Nanobody design review: an FCD domain-containing protein from Stappiaceae

A lone tryptophan sits in a loop at this binding site, beside helices rich in arginine and leucine. The target is an FCD domain-containing protein from Stappiaceae, possibly a single domain of it, and the binder is a 122-residue nanobody. Every structure and binding verdict here comes from prediction, not measurement.

Target sequence: MAGHVLAGLSDEERHALYLRLIQRLLPGLHGELEHRPLNGELLIRHQVLLQRAHDAERRRGIAGHWTFDANRLIGLAQAVEIAGKLASRL

Starting binder: QVQLVESGGGVVQAGGSLRLSCAASGSDLNIDIMAWYRQAPGNVRRLVAAIRVDTGRINYEDSVRGRFTISRDNAENTVSLQMNSLKPEDTAIYYCNVNGVDLDEEEAVNSWGQGTQVTVSS

Folding the sequences together gives this model.
Amino acid sequence: MAGHVLAGLSDEERHALYLRLIQRLLPGLHGELEHRPLNGELLIRHQVLLQRAHDAERRRGIAGHWTFDANRLIGLAQAVEIAGKLASRL
Amino acid sequence: QVQLVESGGGVVQAGGSLRLSCAASGSDLNIDIMAWYRQAPGNVRRLVAAIRVDTGRINYEDSVRGRFTISRDNAENTVSLQMNSLKPEDTAIYYCNVNGVDLDEEEAVNSWGQGTQVTVSS
């Protein structure tokens, strides 16, 4: 899904997209960059937290909860994938 | 650990108003949803109102629409419920609920307050 679109991006383009996604999806992670540069260790931490958020949103969708946000679920999956690709290059 | 503190409950006459407040603290949180639930005696806990933090989208239970207003204060991680035109049917324990991610513990969060009693007398 998101992986095919991401395959043609440069590392710089992936990095920029990642920052935009986490600023929208988990702004606390974006805020951490005020204190630490983005590196492999931090990307692994980000991937864990993004996966937690993804799974919680998926559970809301499965349960039929009227607060479920399908667009957020998709965005979180994209962010998890990008974090993994960025981490593999560091 | 996430701590949720509710306040603002009490006893009011039918037609009156109350404002509930709930503050989240105790951990570095990325909050997705802040919500109010209520539980009347002998009934299940039911969602009353919710706000999605990222979009600001708000949902209300049909029975409170137009009477209750949920709002959020970004600076203090506080959610409020303004309850107007209260009816005896609104009598319940009201619970604050927060869904999100605890950045310190690296875990999903579905946390509840202790509850605050709202009693509407006729």
């Amino acid at each position: 899904m998101a992986g095919h679109v991401l395959a043609g991006l440069s590392d710089e383009e992936r990095h920029a997209l990642y920052l935009r996604l986490i600023q929208r999806l988990l702004p606390g992670l974006h805020g951490e960059l005020e204190h630490r540069p983005l590196n492999g260790e931090l990307l692994i931490r980000h991937q864990v937290l993004l996966q937690r958020a993804h799974d919680a949103e998926r559970r809301r969708g499965i349960a039929g909860h009227w607060t479920f946000d399908a667009n957020r679920l998709i965005g979180l999956a994209q962010a998890v994938e990008i974090a993994g690709k960025l981490a593999s290059r560091l | 650990q996430v701590q949720l503190v509710e306040s603002g409950g009490g006893v009011v006459q039918a037609g009156g108003s109350l404002r509930l407040s709930c503050a989240a603290s105790g951990s570095d949180l990325n909050i997705d949803i802040m919500a109010w639930y209520r539980q009347a005696p002998g009934n299940v806990r039911r969602l009353v109102a919710a706000i999605r933090v990222d979009t600001g989208r708000i949902n209300y239970e049909d029975s409170v629409r137009g009477r209750f207003t949920i709002s959020r204060d970004n600076a203090e991680n506080t959610v409020s419920l303004q309850m107007n035109s209260l009816k005896p049917e609104d009598t319940a324990i009201y619970y604050c609920n927060v869904n999100g991610v605890d950045l310190d513990e690296e875990e999903a969060v579905n946390s509840w307050g202790q509850g605050t009693q709202v009693t509407v007398s006729s």

Numbering runs sequentially along each chain, without an antibody scheme. Each trial is built on and compared with the reference, the best design so far.

Trial 1. Upon N30→D + R52→K, the complex is predicted to form more readily. In CDR1, D30 keeps a hydrogen bond to the target's G28 backbone and adds one to L29, plausibly because a carboxylate suits the start of a helix. In CDR2, K52 retains the salt bridge to target E57 but loses D69 and T67. Neither change is isolated, and both enter the reference.

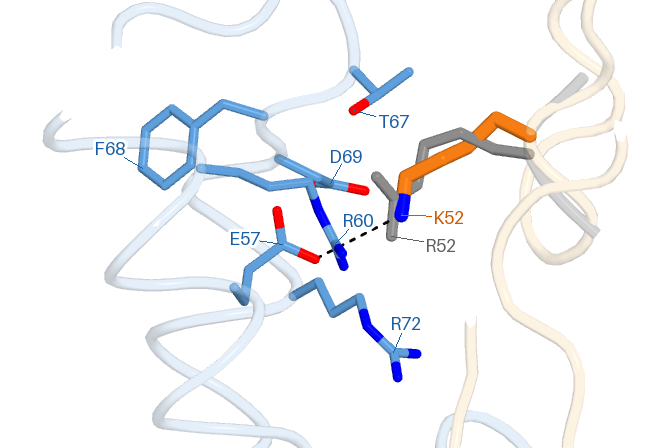
Binder R52→K near target E57, R60, D69 and R72, with the old side chain gray, the new one orange and target residues blue. The close-ups each come from a single predicted structure, whose polar contacts are dashed; the text goes by what most predictions agree on, which may be fewer bonds.

Trial 2. Introduced into this binder, D30→N + E106→V is a large setback for predicted binding. No reliable pose emerges. The pair removes the charge beside the target's G28 and L29 backbone, along with the CDR3 acid that pairs with target R45.

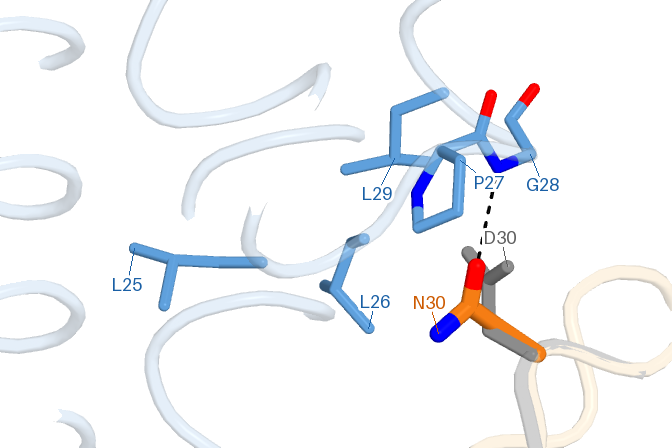
Binder D30→N beside target L26, P27, G28 and L29.

Trial 3. With D32→F + N59→G + L103→P, the binder is expected to bind much less readily. Its placement becomes uncertain. Phenylalanine cannot replace D32's salt bridges to target R60 and R72, glycine has no side chain to rest on target W66, and proline may distort CDR3 where its backbone bonds to target R45.

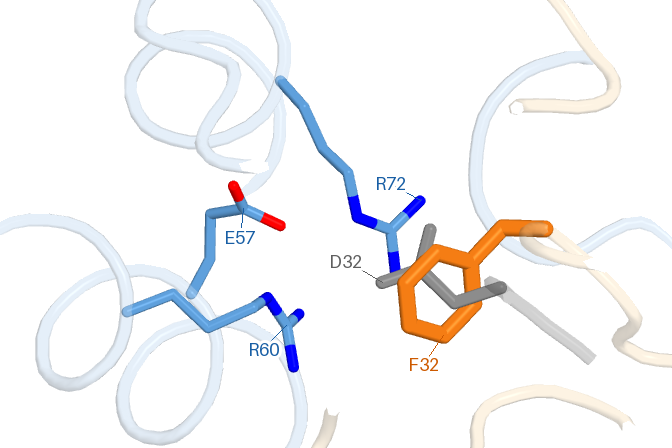
Binder D32→F among target E57, R60 and R72.

Trial 4. Per the model, binding after D30→S + K52→R + E106→P moves sharply downward. There is no trustworthy structure to inspect. Arginine restores the starting residue, while the other changes remove the acids facing target G28 and R45, with proline also constraining the CDR3 backbone.

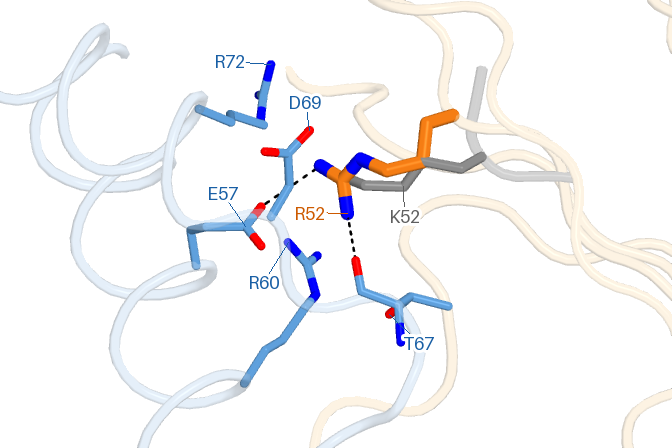
Binder K52→R near target E57, R60, D69 and R72.

Trial 5. According to the prediction, V101→Y + E107→Q makes the binder far worse at holding the target. Tyrosine may be too bulky where valine meets target A53, and glutamine gives up a salt bridge to target R52. Without a dependable pose, the cause stays open.

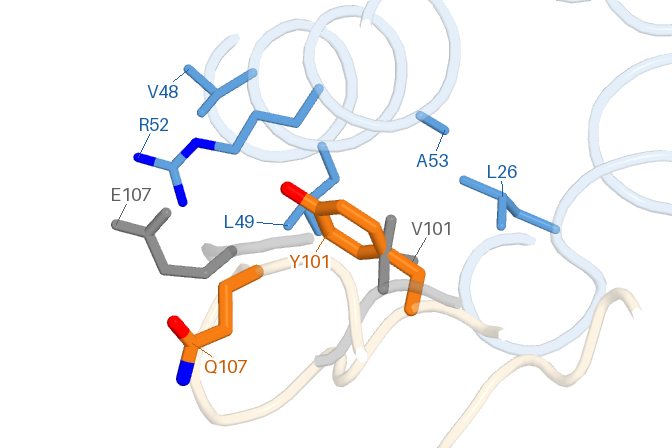
Binder V101→Y + E107→Q by target L49, R52 and A53.

Trial 6. The D32→E + I33→V + E106→S variant is predicted to be far less able to bind. The complex is poorly defined. Two conservative CDR1 changes alter side-chain reach around target R60, and serine cannot sustain the salt bridge to target R45. Any of these could contribute.

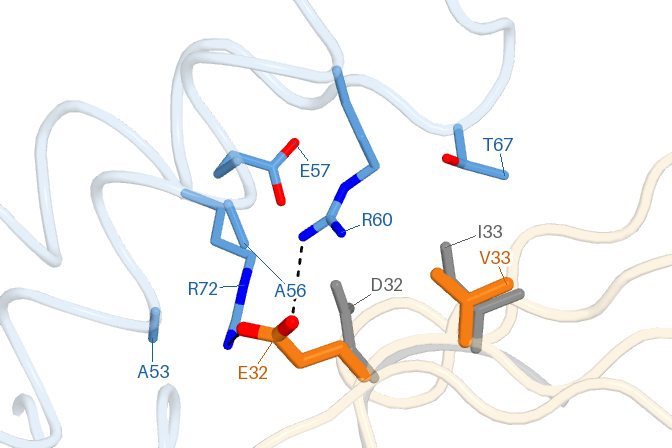
Binder D32→E + I33→V near target E57, R60, T67 and R72.

Trial 7. Upon D54→E + A108→N, the modelled complex forms more readily. The longer E54 in CDR2 keeps its salt bridge to target R72, adds one to R24 and lies against both. In CDR3, N108 rests on target R52 and hydrogen-bonds to its backbone, where alanine only grazed the helix. Both changes carry forward and share the credit.

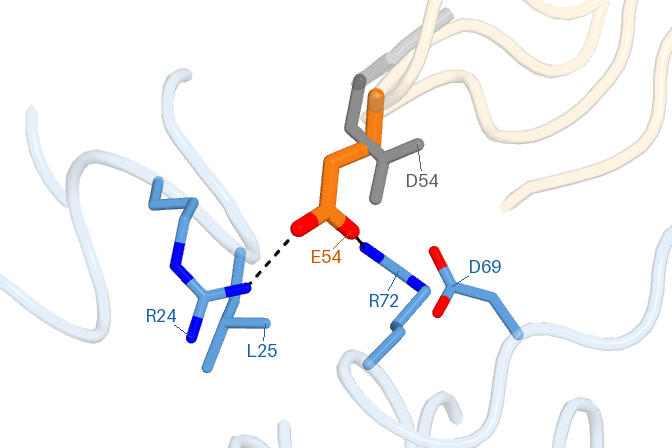
Binder D54→E with target R24, L25, D69 and R72.

Trial 8. Introducing D30→L + R57→E + L103→Y is a major setback for computed binding. No clear docking results. Leucine's side chain cannot hydrogen-bond to the target backbone as D30 does, the binder's charge reverses beside target W66, and tyrosine may crowd the space by target G28, L29 and L49.

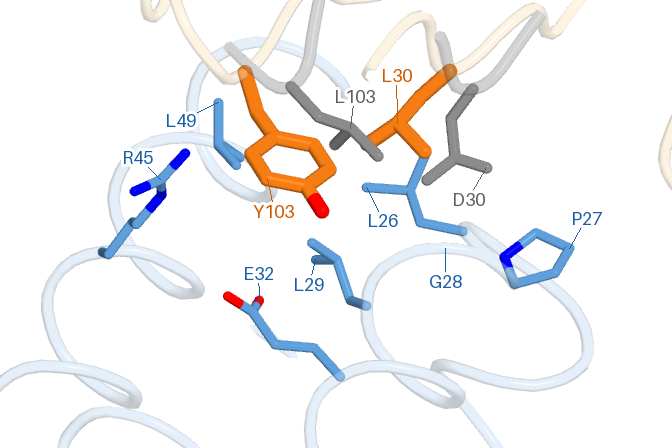
Binder D30→L + L103→Y near target G28, L29, R45 and L49.

Trial 9. Carrying N99→E + V101→I + E107→M, the binder is predicted to bind more readily. E99 turns a glancing contact with target R60 into a salt bridge, and I101 adds target R52 to its packing against L49 and A53. M107 surrenders the salt bridge to target R52, so that pairing appears dispensable here. Binder L103 also loses target L49. All three CDR3 changes join the reference.

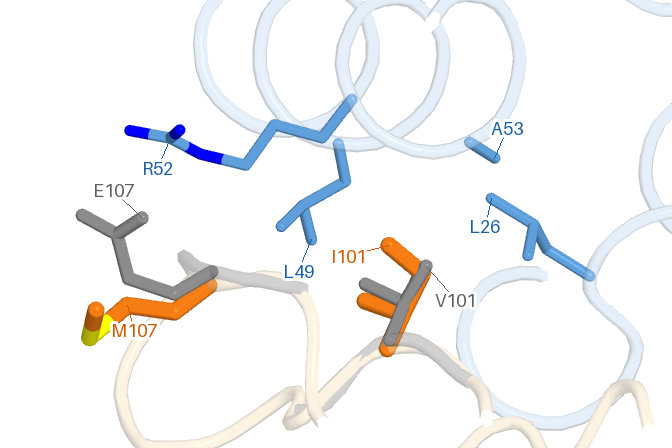
Binder V101→I + E107→M beside target L26, L49, R52 and A53.

Trial 10. Modelled binding after I33→L + R57→H moves downward. L33 still touches target T67 but loses R60, while H57 makes no lasting contact where arginine lay against target W66 and bonded to its backbone. Altered branching and shorter reach are plausible causes, and the reference stands.

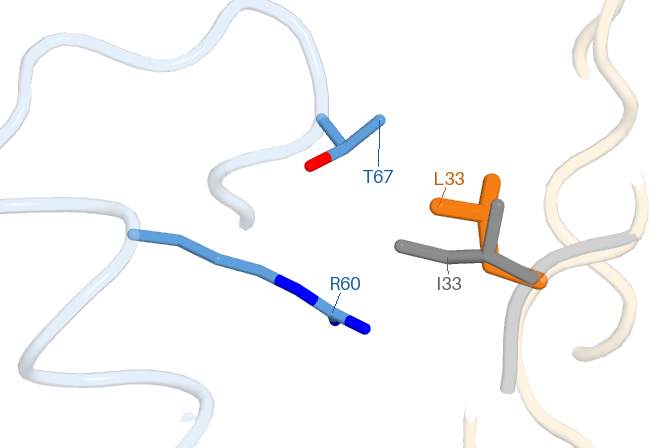
Binder I33→L next to target R60 and T67.

Trial 11. By the prediction, D30→L + N59→L makes the binder much worse at holding the target. L30 still touches target L26 and G28, but its hydrogen bonds to the backbone are gone. Binder L59 keeps target W66 and adds T67. The extra packing seems unable to offset the lost polar contacts.

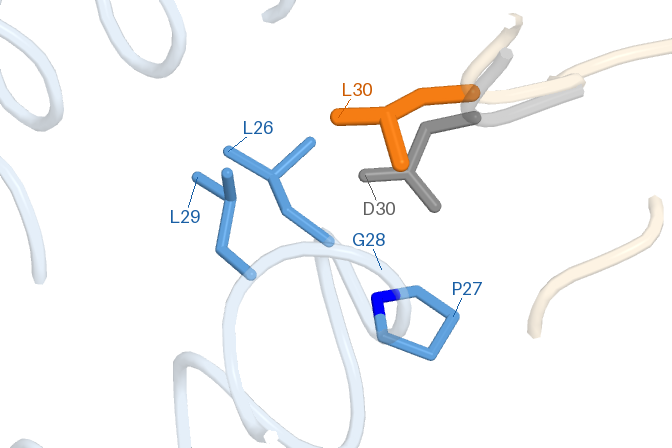
Binder D30→L against target L26, P27, G28 and L29.

Trial 12. The D30→Y + E54→Q variant is expected to leave the binder far less able to bind. Y30 trades the bonds to target G28 and L29 for one to R72. Q54 stays in touch with target R24 and R72 but forms no salt bridges, suggesting that neutral contacts substitute poorly for these acids.

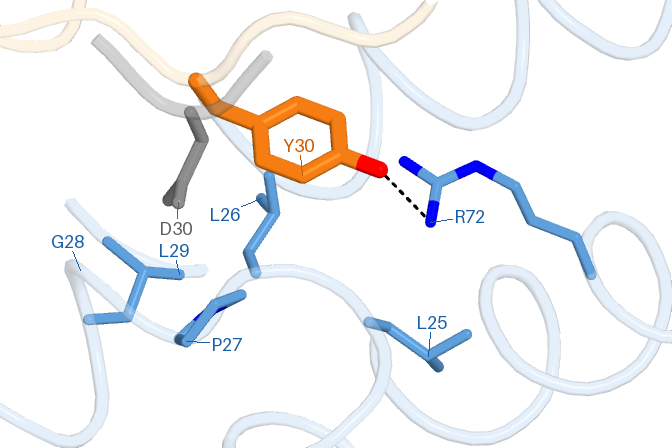
Binder D30→Y near target L26, P27, G28 and R72.

Trial 13. Upon T55→N + I101→P, the complex is computed to form far less readily. No convincing arrangement appears. Binder T55 only brushes target D69, whereas I101 sits against target L49, R52 and A53. Proline is therefore the likelier cause, though it is not tested alone.

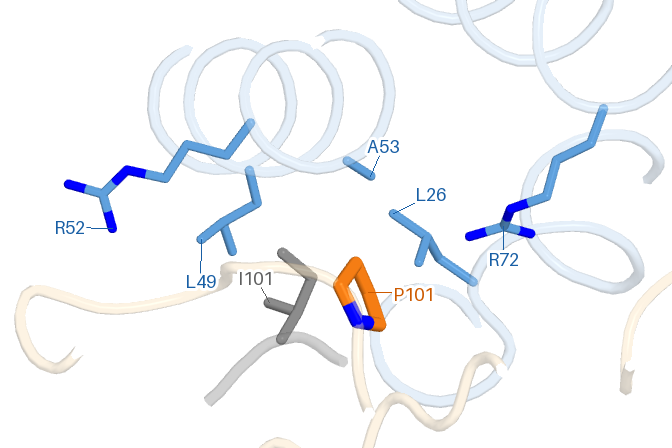
Binder I101→P by target L49, R52 and A53.

Trial 14. In this binder, D30→L + I101→Y is a severe setback for predicted binding. L30 reaches target L29 and L49 but makes no hydrogen bonds, and Y101 loses target A53. Binder D32 gains a salt bridge to target R52, which hints at a shifted interface and does not rescue the design.

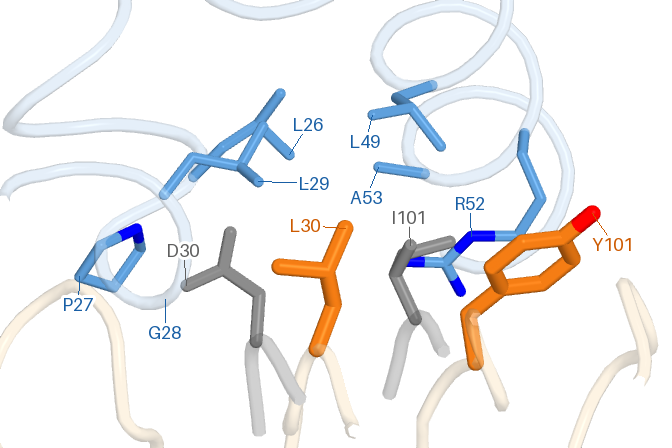
Binder D30→L + I101→Y among target L26, G28, L49, R52 and A53.

Trial 15. With D30→Y + E99→Q + M107→F, the modelled binder engages the target much less readily. Its position is unresolved. The changes remove the carboxylates serving the target's G28 backbone and R60, and add an aromatic ring where methionine made little contact.

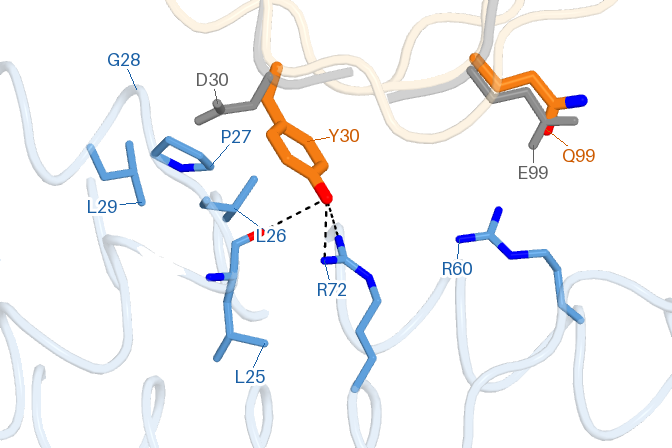
Binder D30→Y + E99→Q near target G28, L29, R60 and R72.

Trial 16. Per the model, binding after D30→S + N108→L falls steeply. Serine, although polar, only skims target L25 to G28. L108 settles on target A56 and gives up the bond to the target's R52 backbone. Losing hydrogen bonds in both loops probably explains the fall.

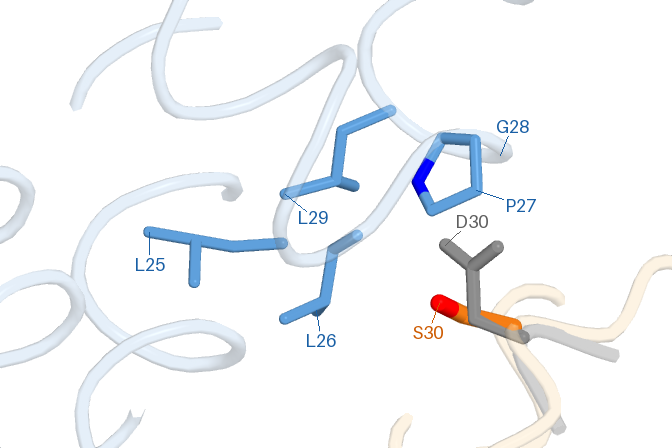
Binder D30→S beside target L25 through L29.

Trial 17. According to the prediction, E106→R + N108→D makes the binder far worse at holding the target. R106 keeps its contacts with target L49 and R52 but faces R45 with a like charge. D108 exchanges its bond to the target backbone for salt bridges to target R52 and R59. Repulsion may dominate, but the two effects are not separated.

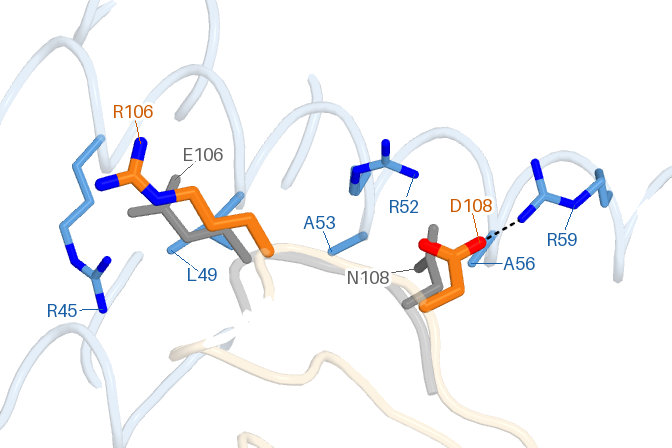
Binder E106→R + N108→D near target R45, L49, R52 and R59.

The best design is the reference from trial 9, carrying N30→D + R52→K + D54→E + N99→E + V101→I + E107→M + A108→N. It is predicted to bind far better than the start, and its interface is modelled with confidence.

Final binder: QVQLVESGGGVVQAGGSLRLSCAASGSDLDIDIMAWYRQAPGNVRRLVAAIKVETGRINYEDSVRGRFTISRDNAENTVSLQMNSLKPEDTAIYYCNVEGIDLDEEMNVNSWGQGTQVTVSS

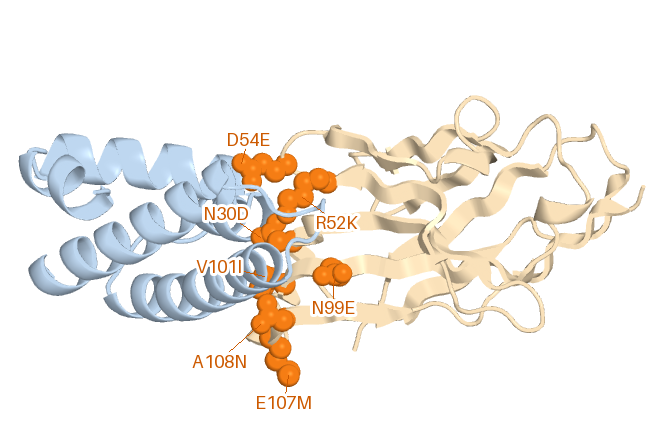
The whole final complex, with the target pale blue, the binder pale orange and side chains that differ from the start as orange spheres.

The predictions favor well-placed acids against this arginine-rich surface: binder D32 with target R60 and R72, binder E54 with target R24 and R72, binder E99 with target R60, and binder E106 with target R45. They also favor D30 in the binder, hydrogen-bonded to the target's G28 and L29 backbone. Every trial that replaces it fares far worse, though always alongside other changes. Charge alone is a poor guide, since one improved design drops the acid at binder position 107 and a much poorer one adds an acid at 108.

Around these acids, the favored binder has medium-sized aliphatic residues: I33 on target R60 and T67, I101 on target L49, R52 and A53, and L103 on target G28 and L29. Binder K52 pairs with target E57, and binder N108 supplies an amide to the target's R52 backbone. The target's W66 is met by binder L47, A50, R57 and N59.

The predictions discourage proline in the contacting stretch of CDR3, aromatic replacements at binder positions 30, 32, 101 and 103, and neutral or positive residues at 106. Because every trial combines changes, each preference remains an inference about the individual position.